# Changing a nanobody against the Fe-S assembly protein IscX

The target is the Fe-S assembly protein IscX from a Rhodospirillaceae bacterium.

Target sequence: MDWEDYDAIGVALAETFPNANHLTISEGDLVRLVLSLPGFTGGTEPDRRALAAVSYAWIAAVEGPDDSSPYESKA

Starting nanobody, numbered sequentially along the chain: EVQLVESGGGLVQPGGSLRLSCVGSGRTDDIFLTGWYRQAPGQEPEFLARITSKGIIGYADSVKGRFTISRDLAKSTVYLQMDYLKPEDTAVYYCNALLKSTPEYAWGQGTQVTVSS

Here is the predicted structure of the unmutated complex.
């Protein structure tokens, strides 16, 4: 599992660290948690896009899928 | 394609209050969450608060109890209410959005908050 596998990383974070705060975690701590996942083989220096994608995937795994937005709710 | 504009900053005395606004435009349906950050000169950016599309809110411990994130969906606006302001709250405040389609962050240009007597 590498930084490109952000959906799998997100699920793994939700399962492995159910008590970690997916909304308030620092970027450095996020990297540390991902590097600690069983079967993770990615490098220690992810780019910003990789971190954004992992953040998205982790939050989605914890909160569930959602088509709404913080800025709109109209259908 | 997503644009964020912060406003509401200014000069305020210690103990005072300000409400910042983050107005979204363009493809706001692509925004998964939005957050507030601040950066003082010579320091790294600091996370303050975040709200997801489901309305789930997280605060940094340093501002919990003093800062409140909220939203007005009719105005496409996310707010940061800041109470009991202190000189150490002086910084440029930014909002950002995590986009569903890329995914990546989009940032506003920032608004200055100065807390001084």
């Amino acid at each position: 599992m590498d930084w490109e596998d952000y959906d799998a990383i997100g699920v793994a974070l939700a399962e492995t660290f159910p008590n970690a705060n997916h909304l308030t975690i620092s970027e450095g701590d996020l990297v540390r948690l991902v590097l600690s996942l069983p079967g993770f083989t990615g490098g220690t220096e992810p780019d910003r896009r990789a971190l954004a994608a992992v953040s998205y995937a982790w939050i989605a795994a914890v909160e569930g899928p959602d088509d709404s937005s913080p800025y709109e709710s109209k259908a | 394609e997503v644009q964020l504009v912060e406003s509401g900053g200014g000069l305020v005395q210690p103990g005072g209050s300000l409400r910042l606004s983050c107005v979204g435009s363009g493809r706001t349906d692509d925004i998964f969450l939005t957050g507030w950050y601040r950066q003082a000169p010579g320091q790294e950016p600091e996370f303050l608060a975040r709200i997801t599309s489901k309305g789930i809110i997280g605060y940094a411990d340093s501002v919990k109890g003093r800062f409140t994130i909220s939203r007005d969906l009719a105005k496409s606006t996310v707010y940061l209410q800041m109470d009991y302001l202190k000189p150490e709250d002086t910084a440029v405040y930014y909002c950002n959005a995590l986009l569903k389609s890329t995914p990546e962050y989009a940032w506003g240009q920032g608004t200055q908050v100065t807390v001084s007597s």

Every structure and outcome here is a computed prediction, and none comes from a lab measurement.

## Round 1: T34V and S53R

Predicted binding after T34V and S53R is better than that of the starting nanobody. In CDR1, valine gives up threonine's hydrogen bond to target Y71 but packs against both P70 and Y71. In CDR2, serine hydrogen-bonded to target D66 and S68, whereas arginine forms a salt bridge with E63 and bonds to the G64 and D66 backbone. A long cation plausibly suits this acidic loop, though either change could be responsible. The pair becomes the baseline.

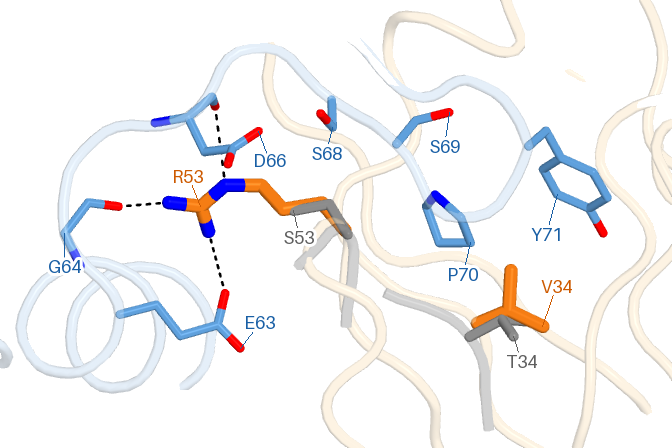
S53R and T34V near target E63, D66, P70 and Y71, with old side chains gray, new ones orange and target residues blue. Throughout, dashed lines are the polar contacts of just the one model drawn; the text goes by what most predictions agree on, which may be fewer bonds.

## Round 2: I56V and L98R

With I56V and L98R, modelled binding weakens sharply. In the baseline, CDR2's I56 rests on target L23 and CDR3's L98 on target A52 and Y56. One change trims a hydrophobic contact and the other puts a charge into one. The variant has no reliable pose to separate their effects, and both are dropped.

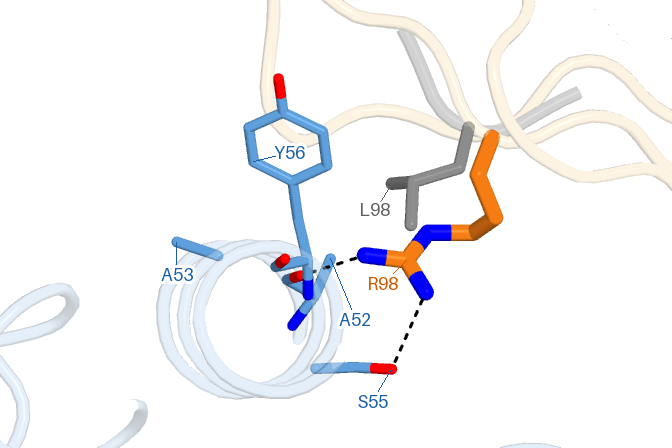
L98R beside target A52, A53, S55 and Y56.

## Round 3: K100H

It would seem that K100H leaves predicted affinity lower. The CDR3 lysine lies against target Y56 and hydrogen-bonds to the backbone of D67 and S68. Histidine keeps the Y56 packing and adds a hydrogen bond there, but loses the loop bonds, probably because it is too short. The nanobody's framework R71 also loses its bonds to the target backbone. K100 stays.

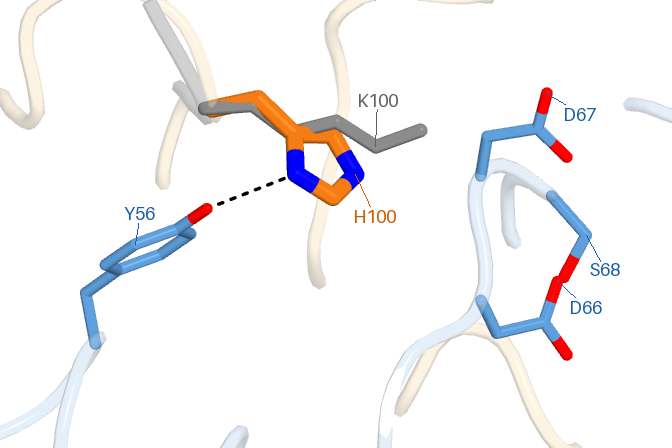
K100H with target Y56, D66, D67 and S68.

## Round 4: L98R

Predicted binding after L98R alone is far worse than the baseline's, and the model cannot place the nanobody with confidence. Leucine fits against target A52 and Y56, a largely nonpolar helix surface where arginine's charge would likely go unsatisfied. This change is enough to account for round 2, leaving I56V unjudged. L98 stays.

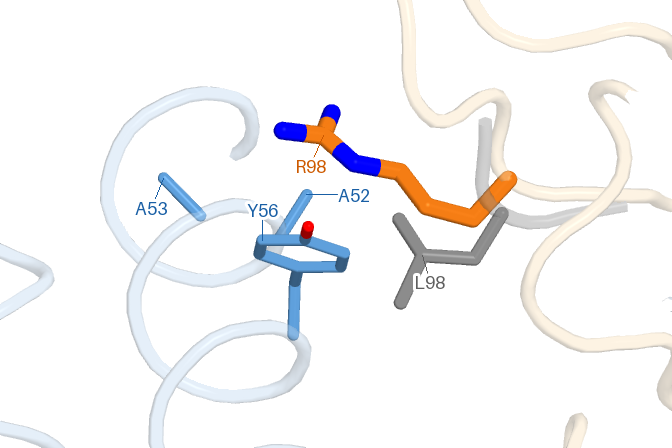
L98R laid onto the earlier design's pose, near target A52, A53 and Y56.

## Round 5: R50Y and R53S

With R50Y and R53S, computed binding falls steeply and no dependable pose emerges. In CDR2, R50 packs on target L23 and bonds to its backbone, while R53 supplies the salt bridge to E63. The starting nanobody docked with serine at 53, so suspicion falls on the rigid tyrosine at 50, though it is not tested alone. Both arginines stay.

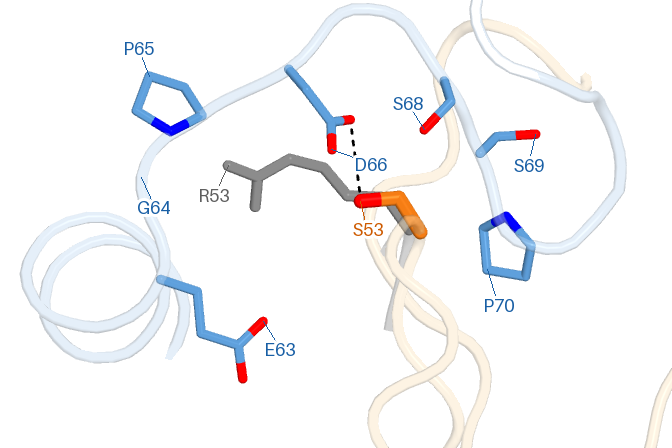
R53S beside the target stretch from E63 to P70.

## Round 6: I56L and Y59V

I56L and Y59V appear to leave predicted affinity where it was. Leucine moves the contact at 56 from target L23 to E63, while CDR2 position 59 only grazes target T24 as either tyrosine or valine. Trading one modest contact for another fits the even result. The baseline is unchanged.

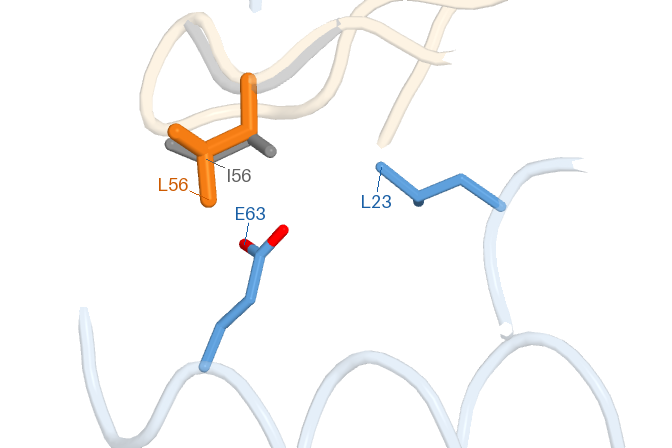
I56L with target L23 and E63.

## Round 7: T28G and L33R

Predicted binding after T28G and L33R, both in CDR1, is much worse than the baseline's. T28 packs on target Y71 and hydrogen-bonds to E72, and glycine has no side chain to offer there. L33 only brushes target I59 and P70, an unpromising neighborhood for a charge. Without a trustworthy pose, either could be the cause, and neither is kept.

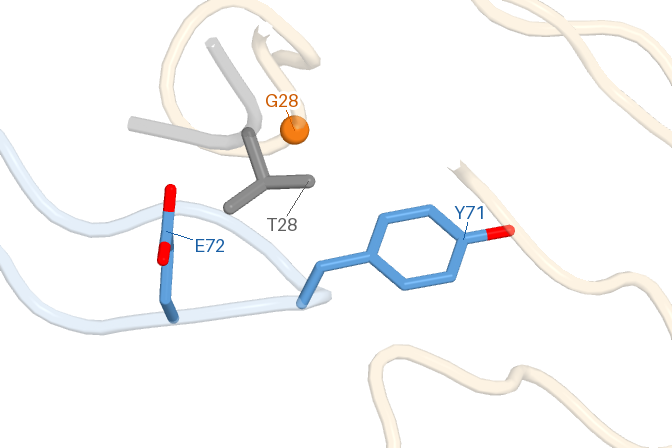
T28G next to target Y71 and E72.

## Round 8: L33F and E104P

With L33F and E104P, modelled binding weakens greatly and the pose becomes uncertain. Neither original residue makes much contact: L33 skims target I59 and P70, and CDR3's E104 skims target R49 and A52. The contacts therefore don't explain the loss, although a bulkier ring or a proline could distort the nanobody's loops. Both are discarded.

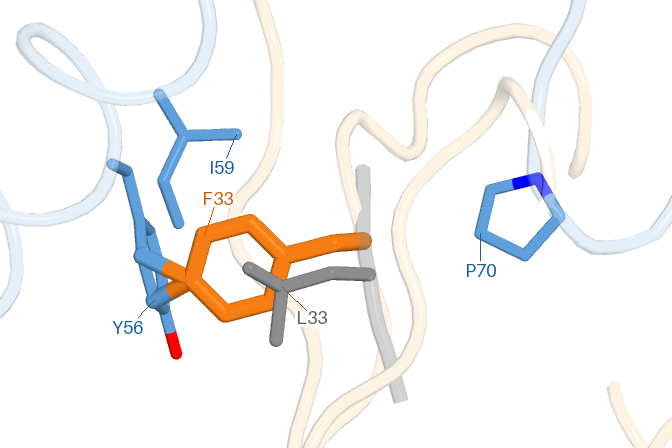
L33F near target Y56, I59 and P70.

## Round 9: I51V and R53M

It would seem that I51V and R53M lower predicted affinity. CDR2 position 51 hardly meets target P70 before or after. Methionine at 53 preserves the packing on target D66, S68 and S69 but loses the E63 salt bridge and the backbone bonds, and the nanobody's R71 loses its backbone bonds too. This suggests that length cannot replace arginine's charged tip. The baseline stands.

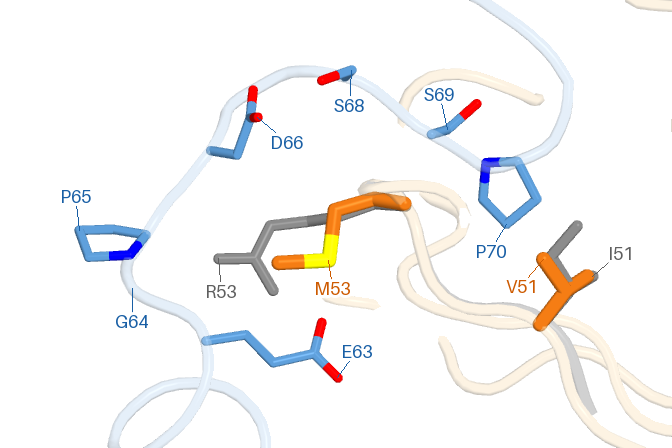
R53M and I51V by the target stretch from E63 to P70.

## Round 10: I31L and L98K

Computed binding after I31L and L98K is far below the baseline's, with no convincing pose. CDR1's I31 normally packs on target P70 and Y71, and leucine changes its shape. Lysine at 98 brings a charge to target A52 and Y56, as arginine did, making it the likelier cause without clearing I31L. Neither carries forward.

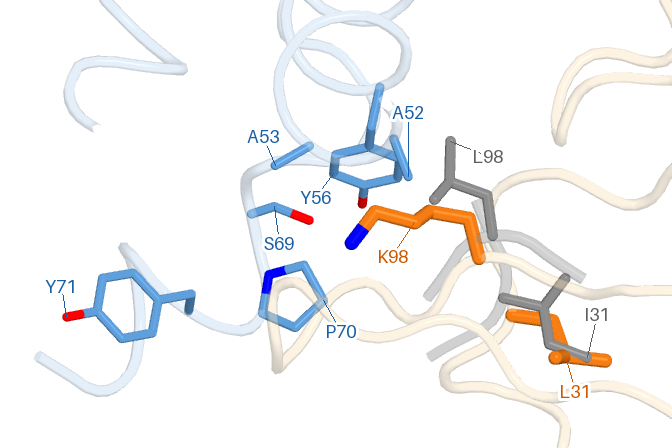
I31L and L98K with target A52, Y56, P70 and Y71.

## Round 11: I56F and E104F

With I56F and E104F, predicted binding improves. F56 lies against target E63 instead of L23. F104 packs on target R49 and A52, which glutamate scarcely reached, and an aromatic ring can sit well along an arginine side chain. Leucine made the same switch at 56 without a gain in round 6, which hints at F104, but neither change is isolated. Both join the baseline.

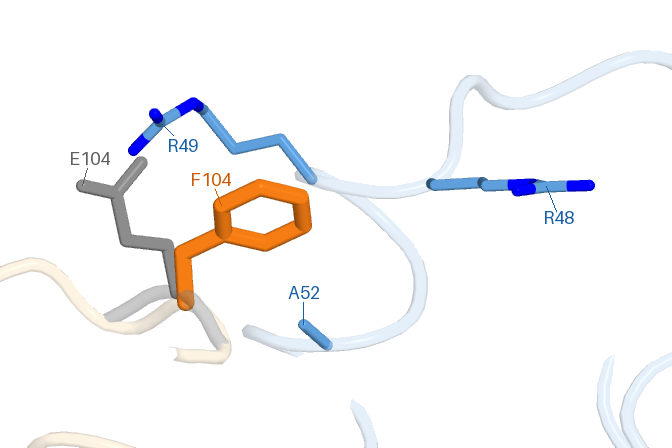
E104F with target R48, R49 and A52.

## Round 12: G58I and Y59L

G58I and Y59L seem to leave predicted affinity far lower, and the nanobody finds no settled pose. In CDR2, G58 sits at the fringe of target L23 and T24, and Y59 at the fringe of T24. Since valine was tolerated at 59, the likelier problem is a branched side chain where glycine left room. Both are dropped.

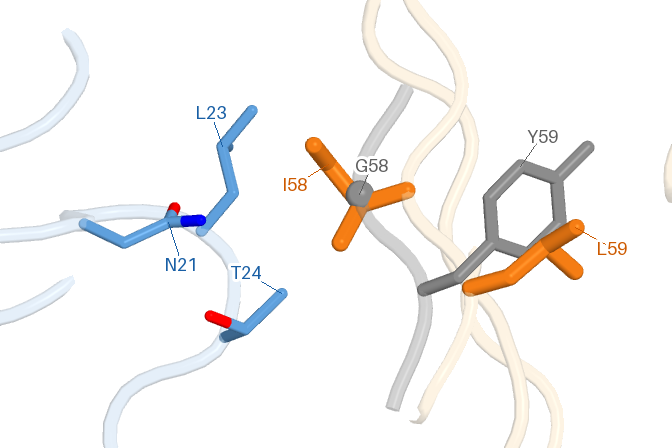
G58I and Y59L near target N21, L23 and T24.

## Round 13: K54R

Predicted binding after K54R is on par with the baseline's. Arginine keeps this CDR2 lysine's hydrogen bond to the target E63 backbone and its packing on E63 and D66, and adds a salt bridge to D66. The bridge brings no evident benefit, perhaps because lysine already complements the local charge. K54 stays.

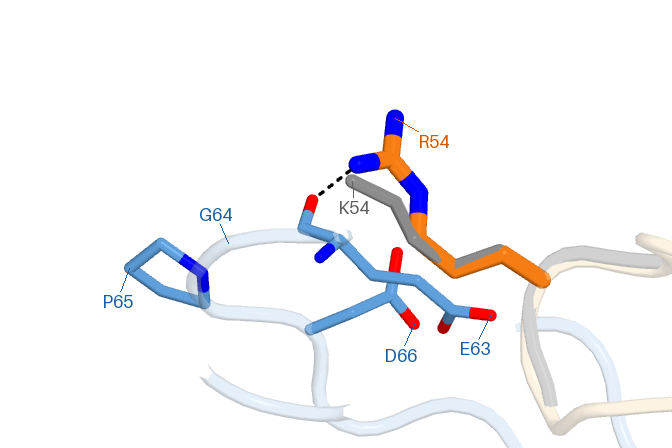
K54R with target E63, G64, P65 and D66.

## Round 14: F32L and G58W

With F32L and G58W, modelled binding drops heavily and no pose is credible. CDR1's F32 covers target Y56, I59 and A60, a hydrophobic patch that leucine would probably fill less well. Tryptophan again adds bulk at 58, near target L23 and T24. Either could do the damage, so F32 and G58 both remain.

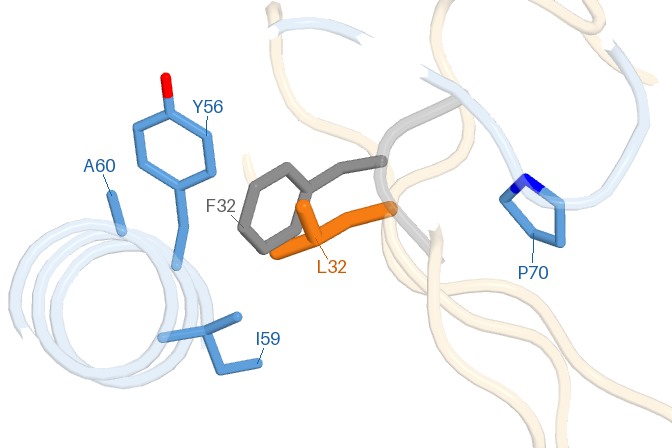
F32L with target Y56, I59, A60 and P70.

## Round 15: D29S and V34T

It would seem that D29S and V34T leave computed affinity about level. Serine in CDR1 keeps the backbone bond to target E72 and removes a close pairing of negative charges. Threonine at 34 regains its hydrogen bond to target Y71 but gives up packing on P70. These effects may be small or may cancel. The baseline keeps D29 and V34.

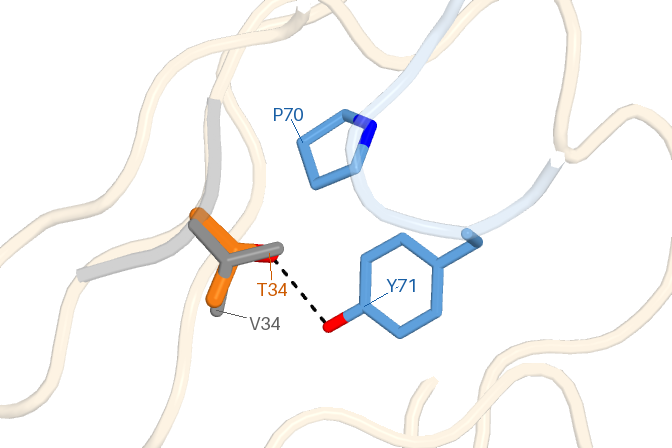
V34T beside target P70 and Y71.

## Round 16: P103K

Predicted binding after P103K is better than the baseline's. In CDR3, lysine packs on the same target residues as proline, Y6, A53 and Y56, so the contacts offer no clear explanation. A freer backbone or added positive charge against an acidic target might help. K103 enters the baseline.

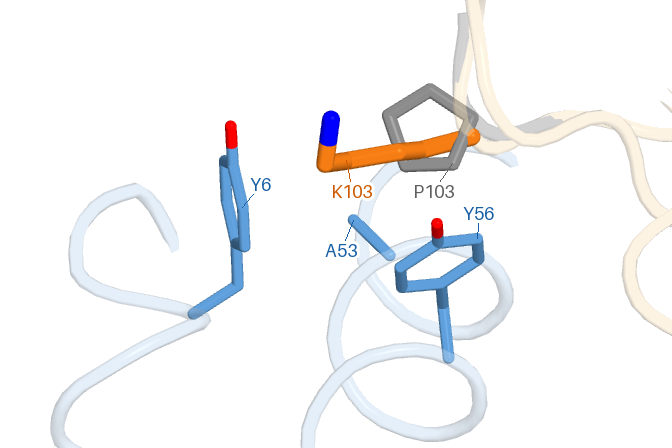
P103K with target Y6, A53 and Y56.

## Round 17: R53S

With R53S alone, predicted binding weakens. Serine hydrogen-bonds to target D66 and S68 but cannot make the E63 salt bridge, and the nanobody's R71 loses its bond to the S69 backbone. This isolates arginine's value and supports its role in round 1. The loss is milder than in round 5, again pointing to R50Y there. R53 stays.

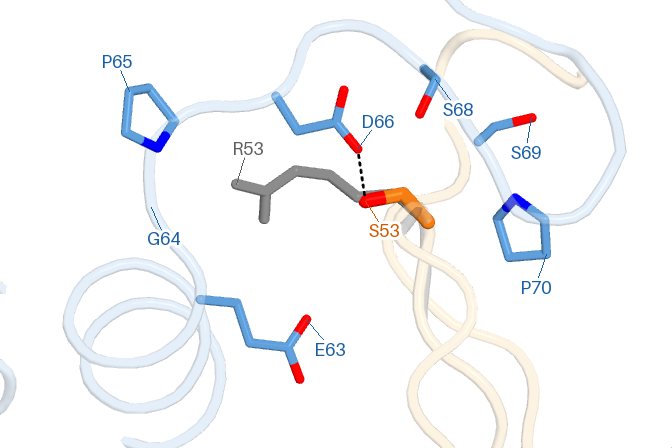
R53S alongside target E63, D66, S68 and S69.

## Round 18: I31H and K103L

I31H and K103L appear to leave predicted affinity much lower. Histidine at 31 loses isoleucine's packing on target P70 and Y71 and makes no lasting contact, while framework L4 and C22 also let go of target Y71. Leucine at 103 still meets target Y6, A53 and Y56. The contacts implicate I31H, although losing lysine's charge may contribute. Neither is kept.

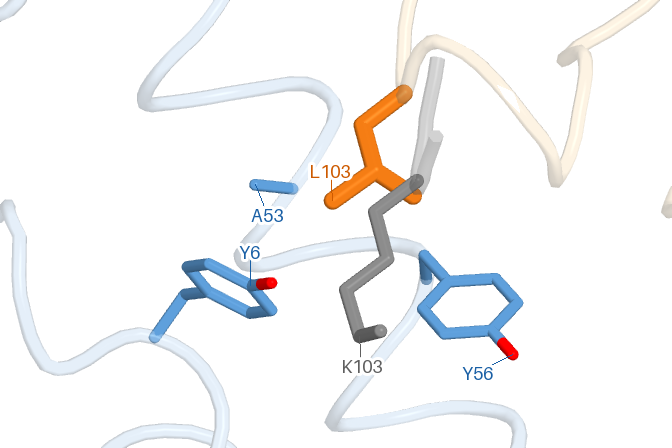
K103L with target Y6, A53 and Y56.

## Round 19: F56D and L98V

Modelled binding after F56D and L98V is worse than the baseline's. Aspartate replaces ring packing on target E63 with a nearby negative charge, which should repel it. Valine at 98 still touches target Y56, but the nanobody's K100 no longer packs there. Both effects could matter, and the baseline is retained.

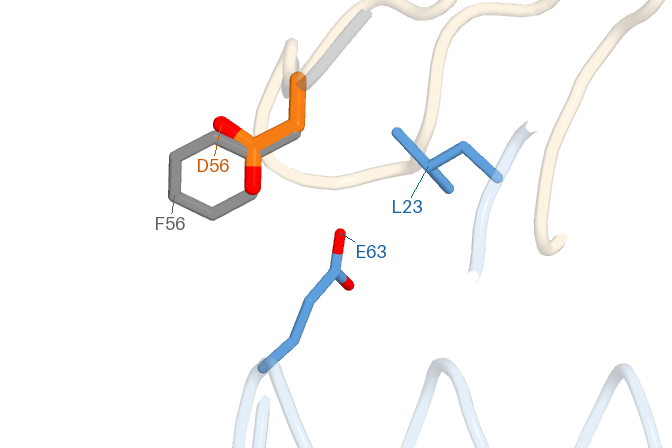
F56D with target L23 and E63.

## The resulting design and what IscX wants

The best design is the round 16 baseline, carrying T34V, S53R, I56F, P103K and E104F. Its predicted binding is far better than that of the starting nanobody, and its modelled interface is confident.

Final sequence: EVQLVESGGGLVQPGGSLRLSCVGSGRTDDIFLVGWYRQAPGQEPEFLARITRKGFIGYADSVKGRFTISRDLAKSTVYLQMDYLKPEDTAVYYCNALLKSTKFYAWGQGTQVTVSS

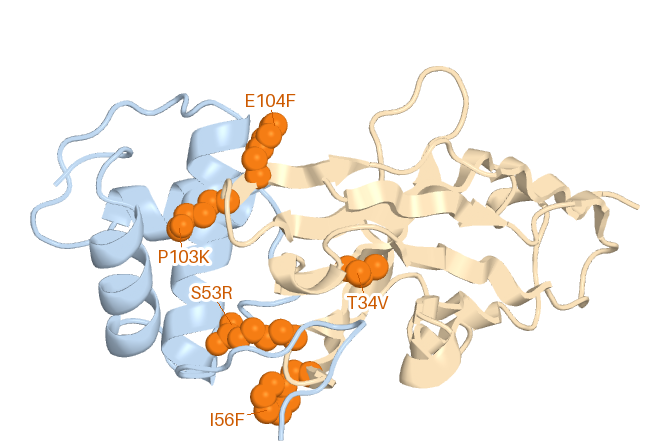
The whole final complex, with the target pale blue, the nanobody pale orange and side chains that differ from the start as orange spheres.

Along the target's acidic E63 to S68 loop, the predictions favor long, positive side chains that can bond to the backbone: arginine at nanobody position 53, lysine or arginine at 54, and lysine at 100. Single changes support R53 and K100 directly.

On the target helix from R48 to A60, they favor hydrophobic packing from the nanobody's F32, L98 and F104, with lysine preferred over proline at 103. Around target P70 and Y71, they favor keeping the nanobody's T28 and I31, with valine or threonine at 34 and support from framework R71. Near target L23 and E63, the favored nanobody residues are R50 and a nonpolar side chain at 56.

The clearest things to avoid are a positive charge at nanobody position 98 and the loss of R53 or K100. The predictions also disfavor an acid at 56, bulk at 58, and replacing T28, I31, F32, L33 or R50, though that evidence comes only from paired changes.